# Nanobody design review: an IrrE N-terminal-like domain-containing protein from Flavobacteriales

Target sequence: MPVKEKSLEVEKILFFLDEIGIKVVEKDLDNTFLPGLALGPSCIYIDFDKLLYPGDILHEAGHLAVTTTVERELVGTDKMATNWPTEGEEIATILWSFAAAKHLKLPIEFVFHPNGYKNDSEWLISNFNDENYIGLPFLEWAGLTLGKERAANEGKEAFPAMIKWLRE

Starting nanobody (VHH): EVQLVESGGGVVQPGGSLRLSCAASGFFLSLSKMSWVRQAPGKGPEWVSSILSFFGNILYADSVKGRFTISRDNSKNTLYLQMNSLRPEDTALYYCAKETIYYGRIEYSSQGTLVTVSS

Predicted starting complex, target first:
């Protein structure tokens, strides 16, 4: 068999990444920061034998998504900025992954799991469910979504609806 | 360059108080996950408290709840740990750390300041 059986949630995520233009490449991986995952130029490497928390795929996709097209091609190379991701980019990635989970109709606990966010997971879930969208100024600034005021002015849906999924 | 420099340790009698400070440079504490960790003589490191600064989430180990308070002053880029009702078992090297938000890995830590609680 070319790959192991994937859960419905993983299949939804992989189809979504293909739709938005993030390449996924199966690869044998050793000792990665996230189990079974590593980032490359505009791509995510996945070792499905070592993947423990499929929601991590959306977190890593968020890092690529909030990074410019030019810089995204440098990820995983020695040419990438040593301070990447910045703290602001990390905060934006967290909110992007919430929007992705909502779009895919996945429980947000799938992304905000305790193994990833430890004791912060319940707090993040509560805030985002209460529409405290911490990170929204970055996503708006990057052209990915609209806050309530801009959405109303443009006749469009506000966050968590997305205008586009990848920063230019 | 990232630096974390802590201060405020010393010797105090049981029931006393100390305030530890951790001055950060090279990054914005207000956008970071910060923690206090302690290591008692001959023991492994023990997490004490954390603050997810931008979001405002504050957590404590059960052993210090109600006695210790983590806080920060963003204008000084400084993290604090107010330690009240100190006990001999609080004796340890205390250090602050900057952690990743995802998976909670220590990126940077200070060298530590010794707190001794003894009569």
């Amino acid at each position: 068999m070319p790959v192991k059986e994937k859960s419905l949630e993983v299949e939804k995520i992989l189809f979504f990444l293909d739709e938005i233009g993030i390449k996924v490449v199966e690869k044998d991986l050793d000792n990665t920061f996230l189990p079974g995952l590593a980032l490359g130029p505009s791509c995510i490497y996945i070792d499905f034998d070592k993947l423990l928390y499929p929601g991590d795929i959306l977190h890593e996709a968020g890092h690529l998504a909030v990074t410019t097209t030019v810089e995204r091609e440098l990820v995983g190379t020695d040419k990438m900025a040593t301070n990447w991701p910045t703290e602001g980019e990390e905060i934006a990635t967290i909110l992007w992954s919430f929007a992705a989970a909502k779009h895919l109709k996945l429980p947000i606990e799938f992304v905000f799991h305790p193994n990833g966010y430890k004791n912060d997971s319940e707090w993040l879930i509560s805030n985002f469910n209460d529409e405290n969208y911490i990170g929204l100024p970055f996503l708006e600034w990057a052209g990915l979504t609209l806050g309530k005021e801009r959405a109303a002015n443009e006749g469009k849906e506000a966050f968590p609806a997305m205008i586009k999924w990848l920063r230019e | 360059e990232v630096q974390l420099v802590e201060s405020g340790g010393g010797v105090v009698q049981p029931g006393g108080s100390l305030r530890l400070s951790c001055a950060a440079s090279g990054f914005f504490l207000s956008l970071s996950k910060m923690s206090w960790v302690r290591q008692a003589p001959g023991k492994g490191p023990e997490w004490v408290s954390s603050i997810l600064s931008f979001f405002g989430n504050i957590l404590y180990a059960d052993s210090v709840k109600g006695r210790f308070t983590i806080s920060r002053d963003n204008s000084k880029n400084t993290l604090y740990l107010q330690m009240n009702s100190l006990r001999p078992e609080d004796t340890a090297l205390y250090y602050c750390a900057k952690e990743t938000i995802y998976y909670g890995r220590i990126e940077y830590s200070s060298q530590g300041t010794l707190v001794t609680v003894s009569s």

The site is largely helical. The binder's CDR3 loop lies against target Asp56, His59, Gly116 and Tyr117, and the loop from Phe33 to Pro35. Its CDR2 covers a hydrophobic patch formed by target Ile91, Trp123, Leu124 and Ile134. Binder Lys33 and Lys98 form salt bridges with target Asp120 and Glu87, respectively.

All structures and outcomes here come from computation, not experiment. Numbering is sequential along each chain rather than by an antibody scheme. Each variant is made from the best design so far, called the parent.

## Phe54Val/Tyr102His

Binder Phe54 rests on target Ile91 and Ile134, while binder Tyr102 hydrogen-bonds to target Asp56 and His113. With both mutations, predicted affinity decreases relative to the parent.

His102 bonds to target Asp56 and His59 but not His113, and binder positions 54 and 55 both lose target Ile91. Either smaller side chain could be responsible.

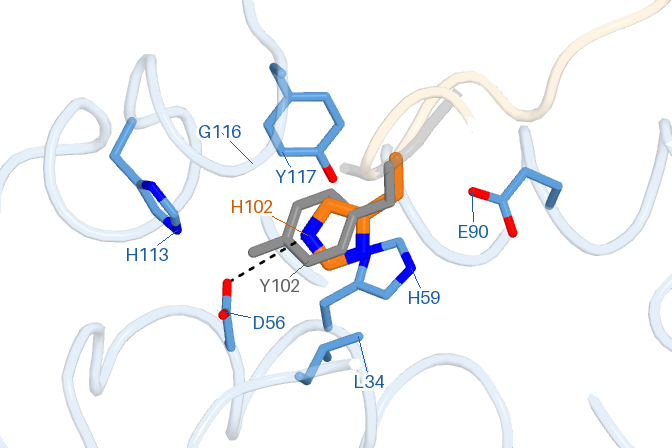
Tyr102His near target Asp56, His59 and His113, with the old side chain gray, the new one orange and target residues blue. Only one of the repeated predictions is pictured each time, with dashes for its possible hydrogen bonds; the text counts only contacts that most of the models share.

## Ser32Phe/Tyr102Phe

Binder Ser32 only grazes target Glu87, whereas binder Tyr102 lies among target Leu34, Asp56, His59 and Tyr117. Against the parent, this pair likely loses heavily on binding.

No reliable complex emerges. Removing the tyrosine hydroxyl or crowding position 32 might explain it.

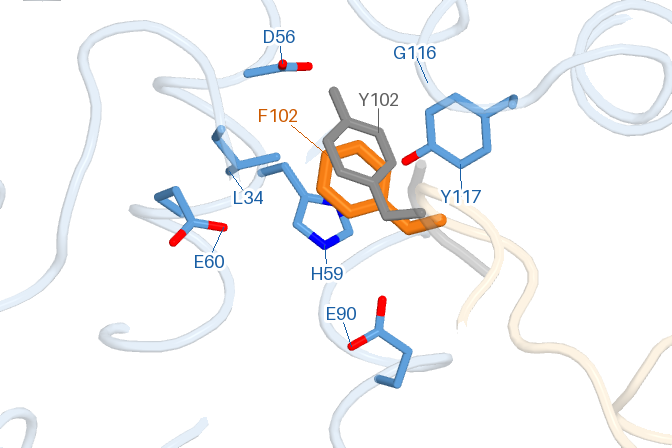
Tyr102Phe near target Asp56, His59 and Tyr117.

## Asn57His/Gly104Ser

Binder Asn57 hydrogen-bonds to target Asp120 and touches Trp123; binder Gly104 just brushes target Gly116. With these mutations, modelled binding rises, and both are carried forward.

His57 keeps those contacts and also packs against target Asp120, while Ser104 reaches target Lys118. The added packing at either position may supply the gain.

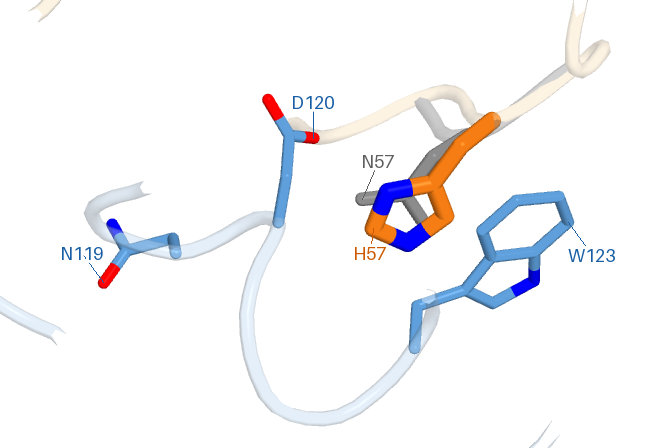
Asn57His beside target Asn119, Asp120 and Trp123.

## Arg105Tyr

Binder Arg105 lies against target Phe33 and hydrogen-bonds to its backbone. Under this variant, the interaction is expected to be essentially unaffected, so the parent stays.

Tyrosine reproduces both interactions, suggesting that the positive charge is dispensable.

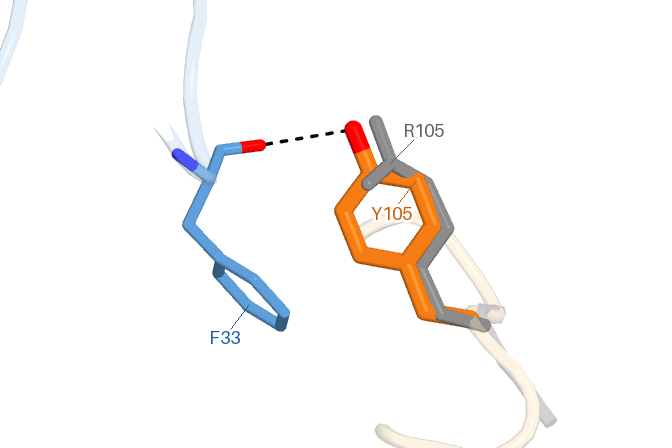
Arg105Tyr beside target Phe33.

## Tyr103Ile/Ser104Trp

Binder Tyr103 nestles against target Leu34, Pro35 and His113 and hydrogen-bonds to Asp56; binder Ser104 touches target Lys118. Predicted affinity falls far below the parent's.

The binder cannot be placed with confidence. Losing the tyrosine and adding a bulky neighbour are both plausible causes.

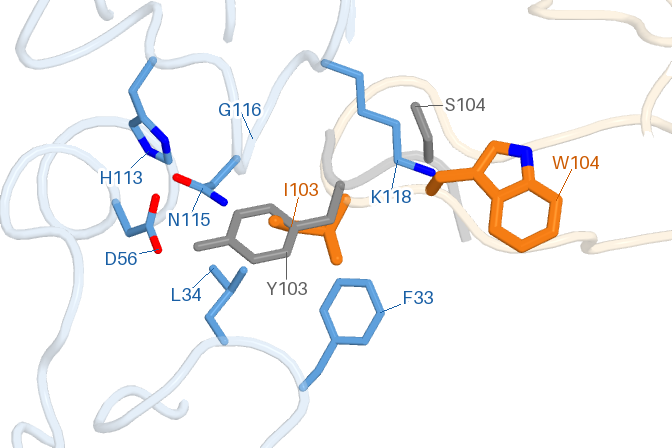
Tyr103Ile/Ser104Trp near target Leu34, Asp56, Gly116 and Lys118.

## Leu59Phe

Binder Leu59 touches target Asn119. Against the parent, Leu59Phe likely ties on binding and is not kept.

The ring meets the same residue and finds no new partner, which may be why its size brings no benefit. Binder Ser104 also loses target Lys118.

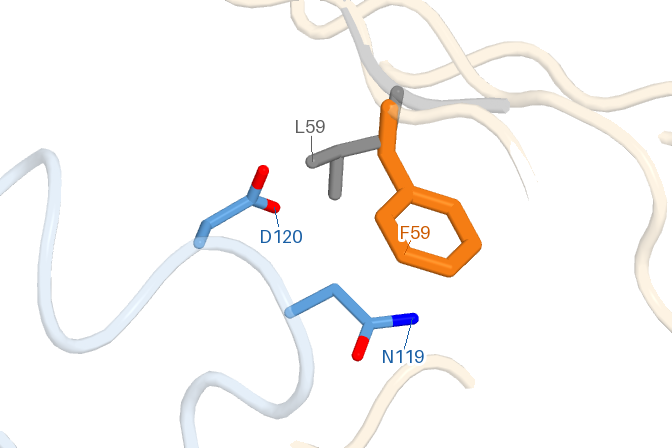
Leu59Phe beside target Asn119 and Asp120.

## His57Arg/Ser104Trp

Binder His57 contacts target Asp120 and Trp123, and binder Ser104 contacts target Lys118. With both replaced, binding drops in the model.

Arg57 forms a salt bridge with target Asp120 and bonds to the Asn119 backbone, and Trp104 also hydrogen-bonds to Asp120. However, binder Leu52 loses target Asp120, and binder Phe55 loses target Ile94 and Leu124. The larger side chains may gain polar contacts at the expense of nearby packing.

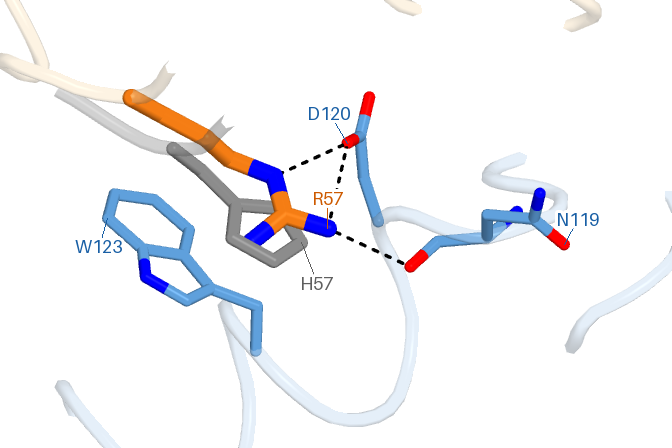
His57Arg beside target Asn119, Asp120 and Trp123.

## Phe54Ile/His57Ile

In this parent, binder Phe54 touches target Ile91, Ile134, Gly135 and Phe138, and binder His57 hydrogen-bonds to target Asp120. The predicted interaction is about unchanged, and neither mutation is kept.

Ile54 retains target Ile91 and Ile134, while Ile57 rests on target Asp120 and Trp123 without the hydrogen bond. Some contacts elsewhere shift, but hydrophobic packing apparently suffices for this pair.

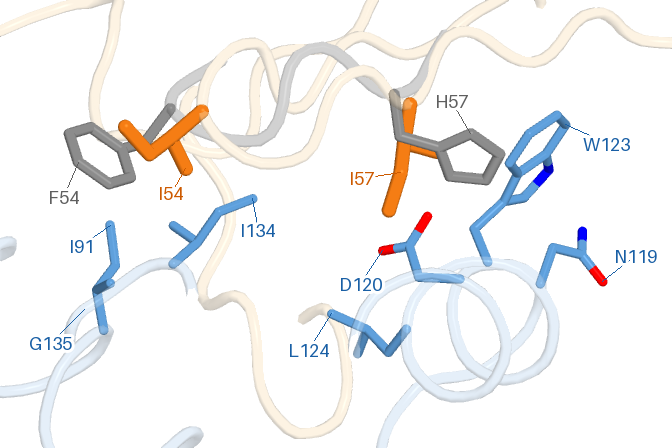
Phe54Ile/His57Ile near target Ile91, Asp120, Trp123 and Ile134.

## Tyr102Pro

Binder Tyr102 fits among target Leu34, His59, Gly116 and Tyr117, bonding to Asp56 and His113. With proline, computed affinity decreases sharply relative to the parent.

Pro102 touches only target His59 and Tyr117. The missing ring and hydrogen bonds probably explain the loss, and proline may also distort the loop.

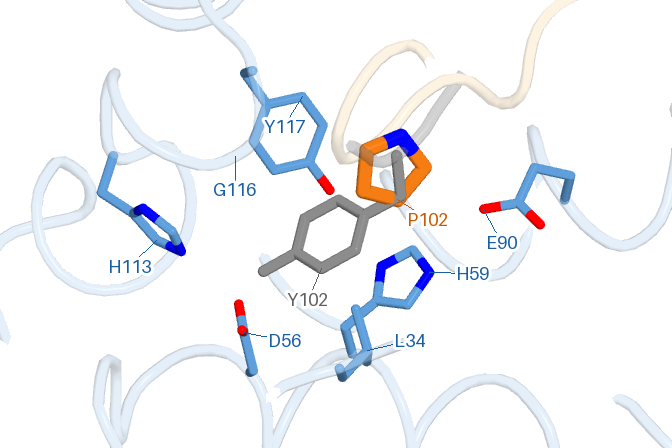
Tyr102Pro near target Asp56, His59, His113 and Tyr117.

## Tyr103Arg

Binder Tyr103 hydrogen-bonds to target Asp56 and pairs backbone to backbone with Gly116. Against the parent, arginine likely loses on binding by a wide margin.

Arg103 keeps the backbone pairing and bonds to the target Phe33 backbone, but gives up Pro35, Asp56 and His113. Its charge also sits near target Lys118, possibly adding repulsion.

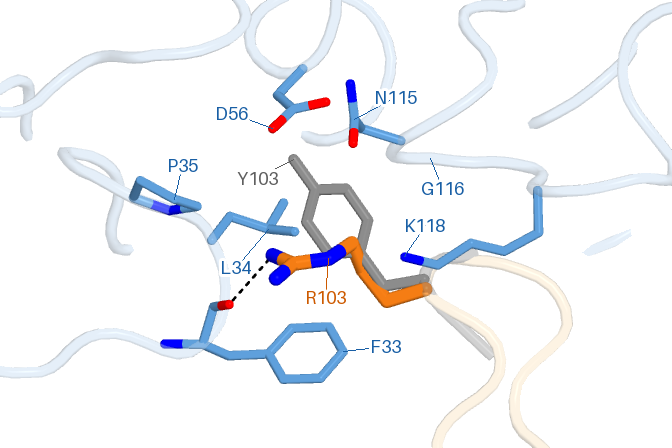
Tyr103Arg near target Phe33, Asp56, Gly116 and Lys118.

## Tyr103Glu

This mutation puts an acid where binder Tyr103 meets target Leu34, Pro35, Asp56 and His113. Modelled binding drops steeply.

Glu103 gains a salt bridge with target Lys118 but lies near the like-charged Asp56. Since both charges fare poorly, the shared cause is probably the loss of tyrosine's fit.

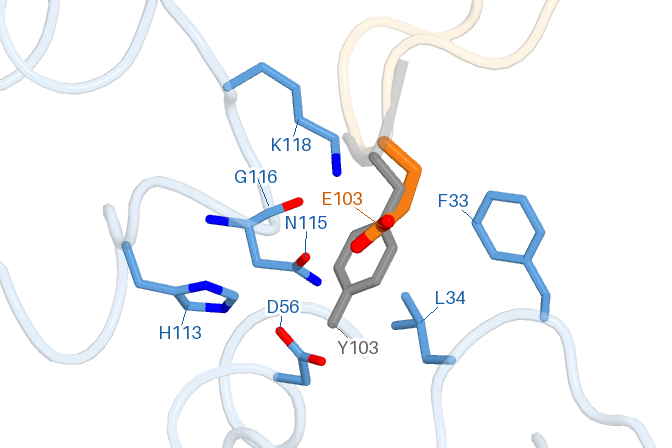
Tyr103Glu near target Phe33, Asp56 and Lys118.

## Phe55Tyr/Arg105Tyr

Binder Phe55 covers target Ile91, Ile94, Trp123, Leu124 and Ile134; binder Arg105 engages target Phe33. Under this variant, interaction is predicted to be favoured, and both mutations join the parent.

Tyr55 keeps all those partners except Ile94, and Tyr105 preserves the Phe33 interactions. Because Arg105Tyr alone ties, the gain probably involves Tyr55, alone or in combination. The contacts do not show why.

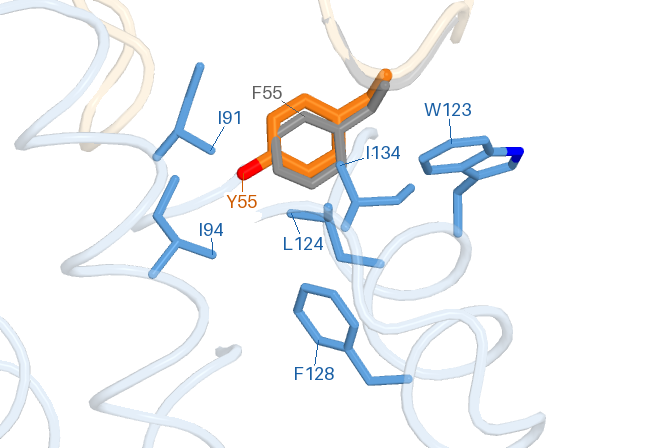
Phe55Tyr among target Ile91, Trp123, Leu124 and Ile134.

## Phe54Tyr

Binder Phe54 now touches target Ile91 and Ile134. With tyrosine, predicted affinity increases relative to the parent, and the mutation is kept.

Tyr54 also reaches target Phe138, and binder Leu31 regains target Ile91. Fuller coverage of the hydrophobic patch is the likely reason.

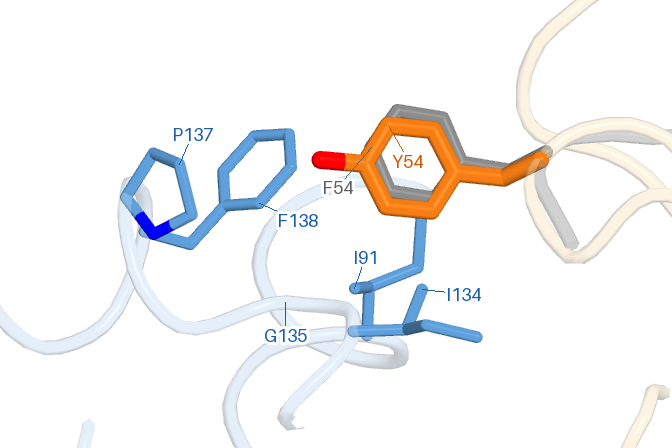
Phe54Tyr near target Ile91, Ile134 and Phe138.

## Phe27Val

Binder Phe27 makes only glancing contact with target Glu87. Against the parent, valine likely ties on binding and is not adopted.

Val27 is equally peripheral, which probably explains the tolerance. Elsewhere, binder Lys98 gains packing against target Glu87, while binder Tyr55 loses target Trp123.

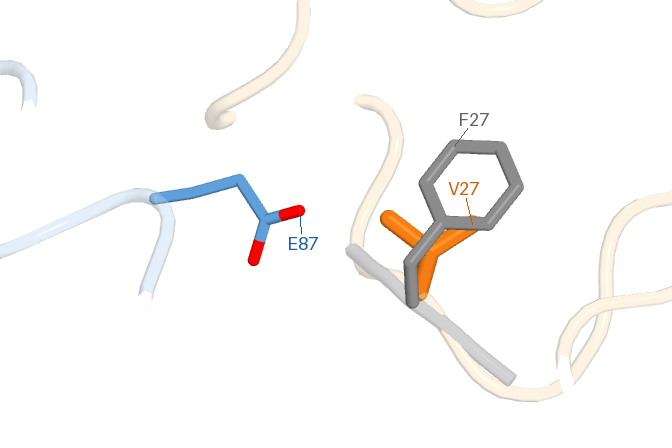
Phe27Val near target Glu87.

## Phe27Ile/His57Asp

Binder Phe27 skims target Glu87, while binder His57 hydrogen-bonds to target Asp120. With this pair, binding drops severely in the model.

No trustworthy bound arrangement results. Repulsion between Asp57 and target Asp120 is the likelier cause, since position 27 tolerates valine, but neither mutation is tested alone.

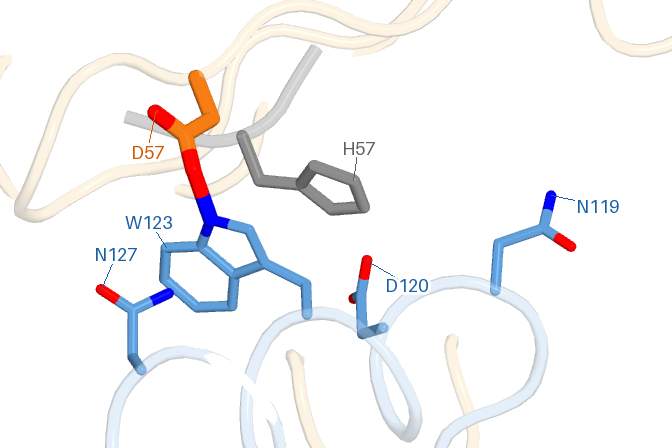
His57Asp near target Asn119, Asp120 and Trp123.

## Tyr103Ala

Alanine removes the ring that binder Tyr103 sets against target Leu34, Pro35, Asp56 and His113. The interaction is expected to be strongly disfavoured.

Ala103 touches target Phe33 and keeps the backbone bond to Gly116. With no charge introduced, the loss points to the tyrosine side chain itself.

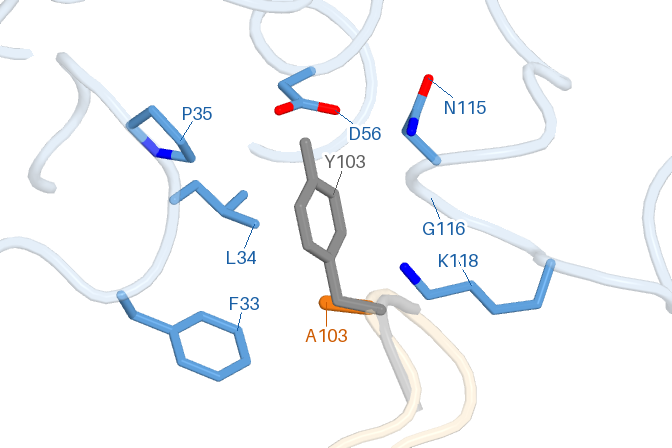
Tyr103Ala near target Phe33, Asp56 and Gly116.

## Final design: Phe54Tyr/Phe55Tyr/Asn57His/Gly104Ser/Arg105Tyr

Best sequence overall: EVQLVESGGGVVQPGGSLRLSCAASGFFLSLSKMSWVRQAPGKGPEWVSSILSYYGHILYADSVKGRFTISRDNSKNTLYLQMNSLRPEDTALYYCAKETIYYSYIEYSSQGTLVTVSS

This design is predicted to bind far better than the starting nanobody, and its interface is modelled with confidence.

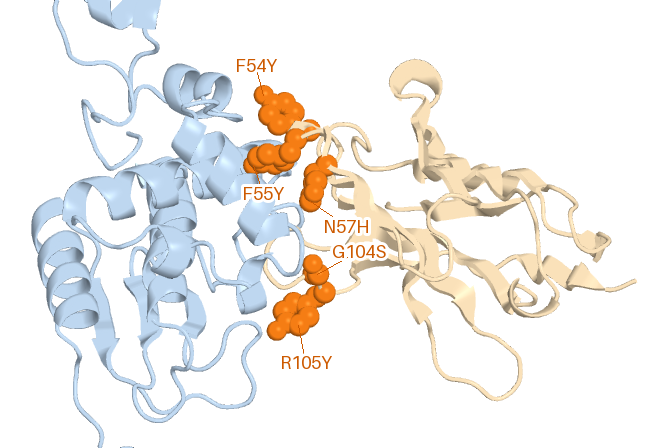
The final complex, with the target pale blue, the binder pale orange and side chains that differ from the start as orange spheres.

## What this target wants from a binder

The predictions favour tyrosines at binder positions 102 and 103, which combine ring packing with hydrogen bonds to target Asp56. They also favour aromatics at 54 and 55, tyrosine being the best tried, over the hydrophobic patch around target Ile91 and Ile134. Histidine at 57, facing target Asp120 and Trp123, does well together with a small serine at 104. The salt bridges from binder Lys33 and Lys98 remain in the final model, though their importance is untested.

Binder positions 27, 59 and 105 appear more permissive. The predictions argue against replacing Tyr102 or Tyr103 and, less conclusively, against an acid at 57 or bulky residues at both 57 and 104. Where a new salt bridge comes at the cost of established packing, predicted binding falls.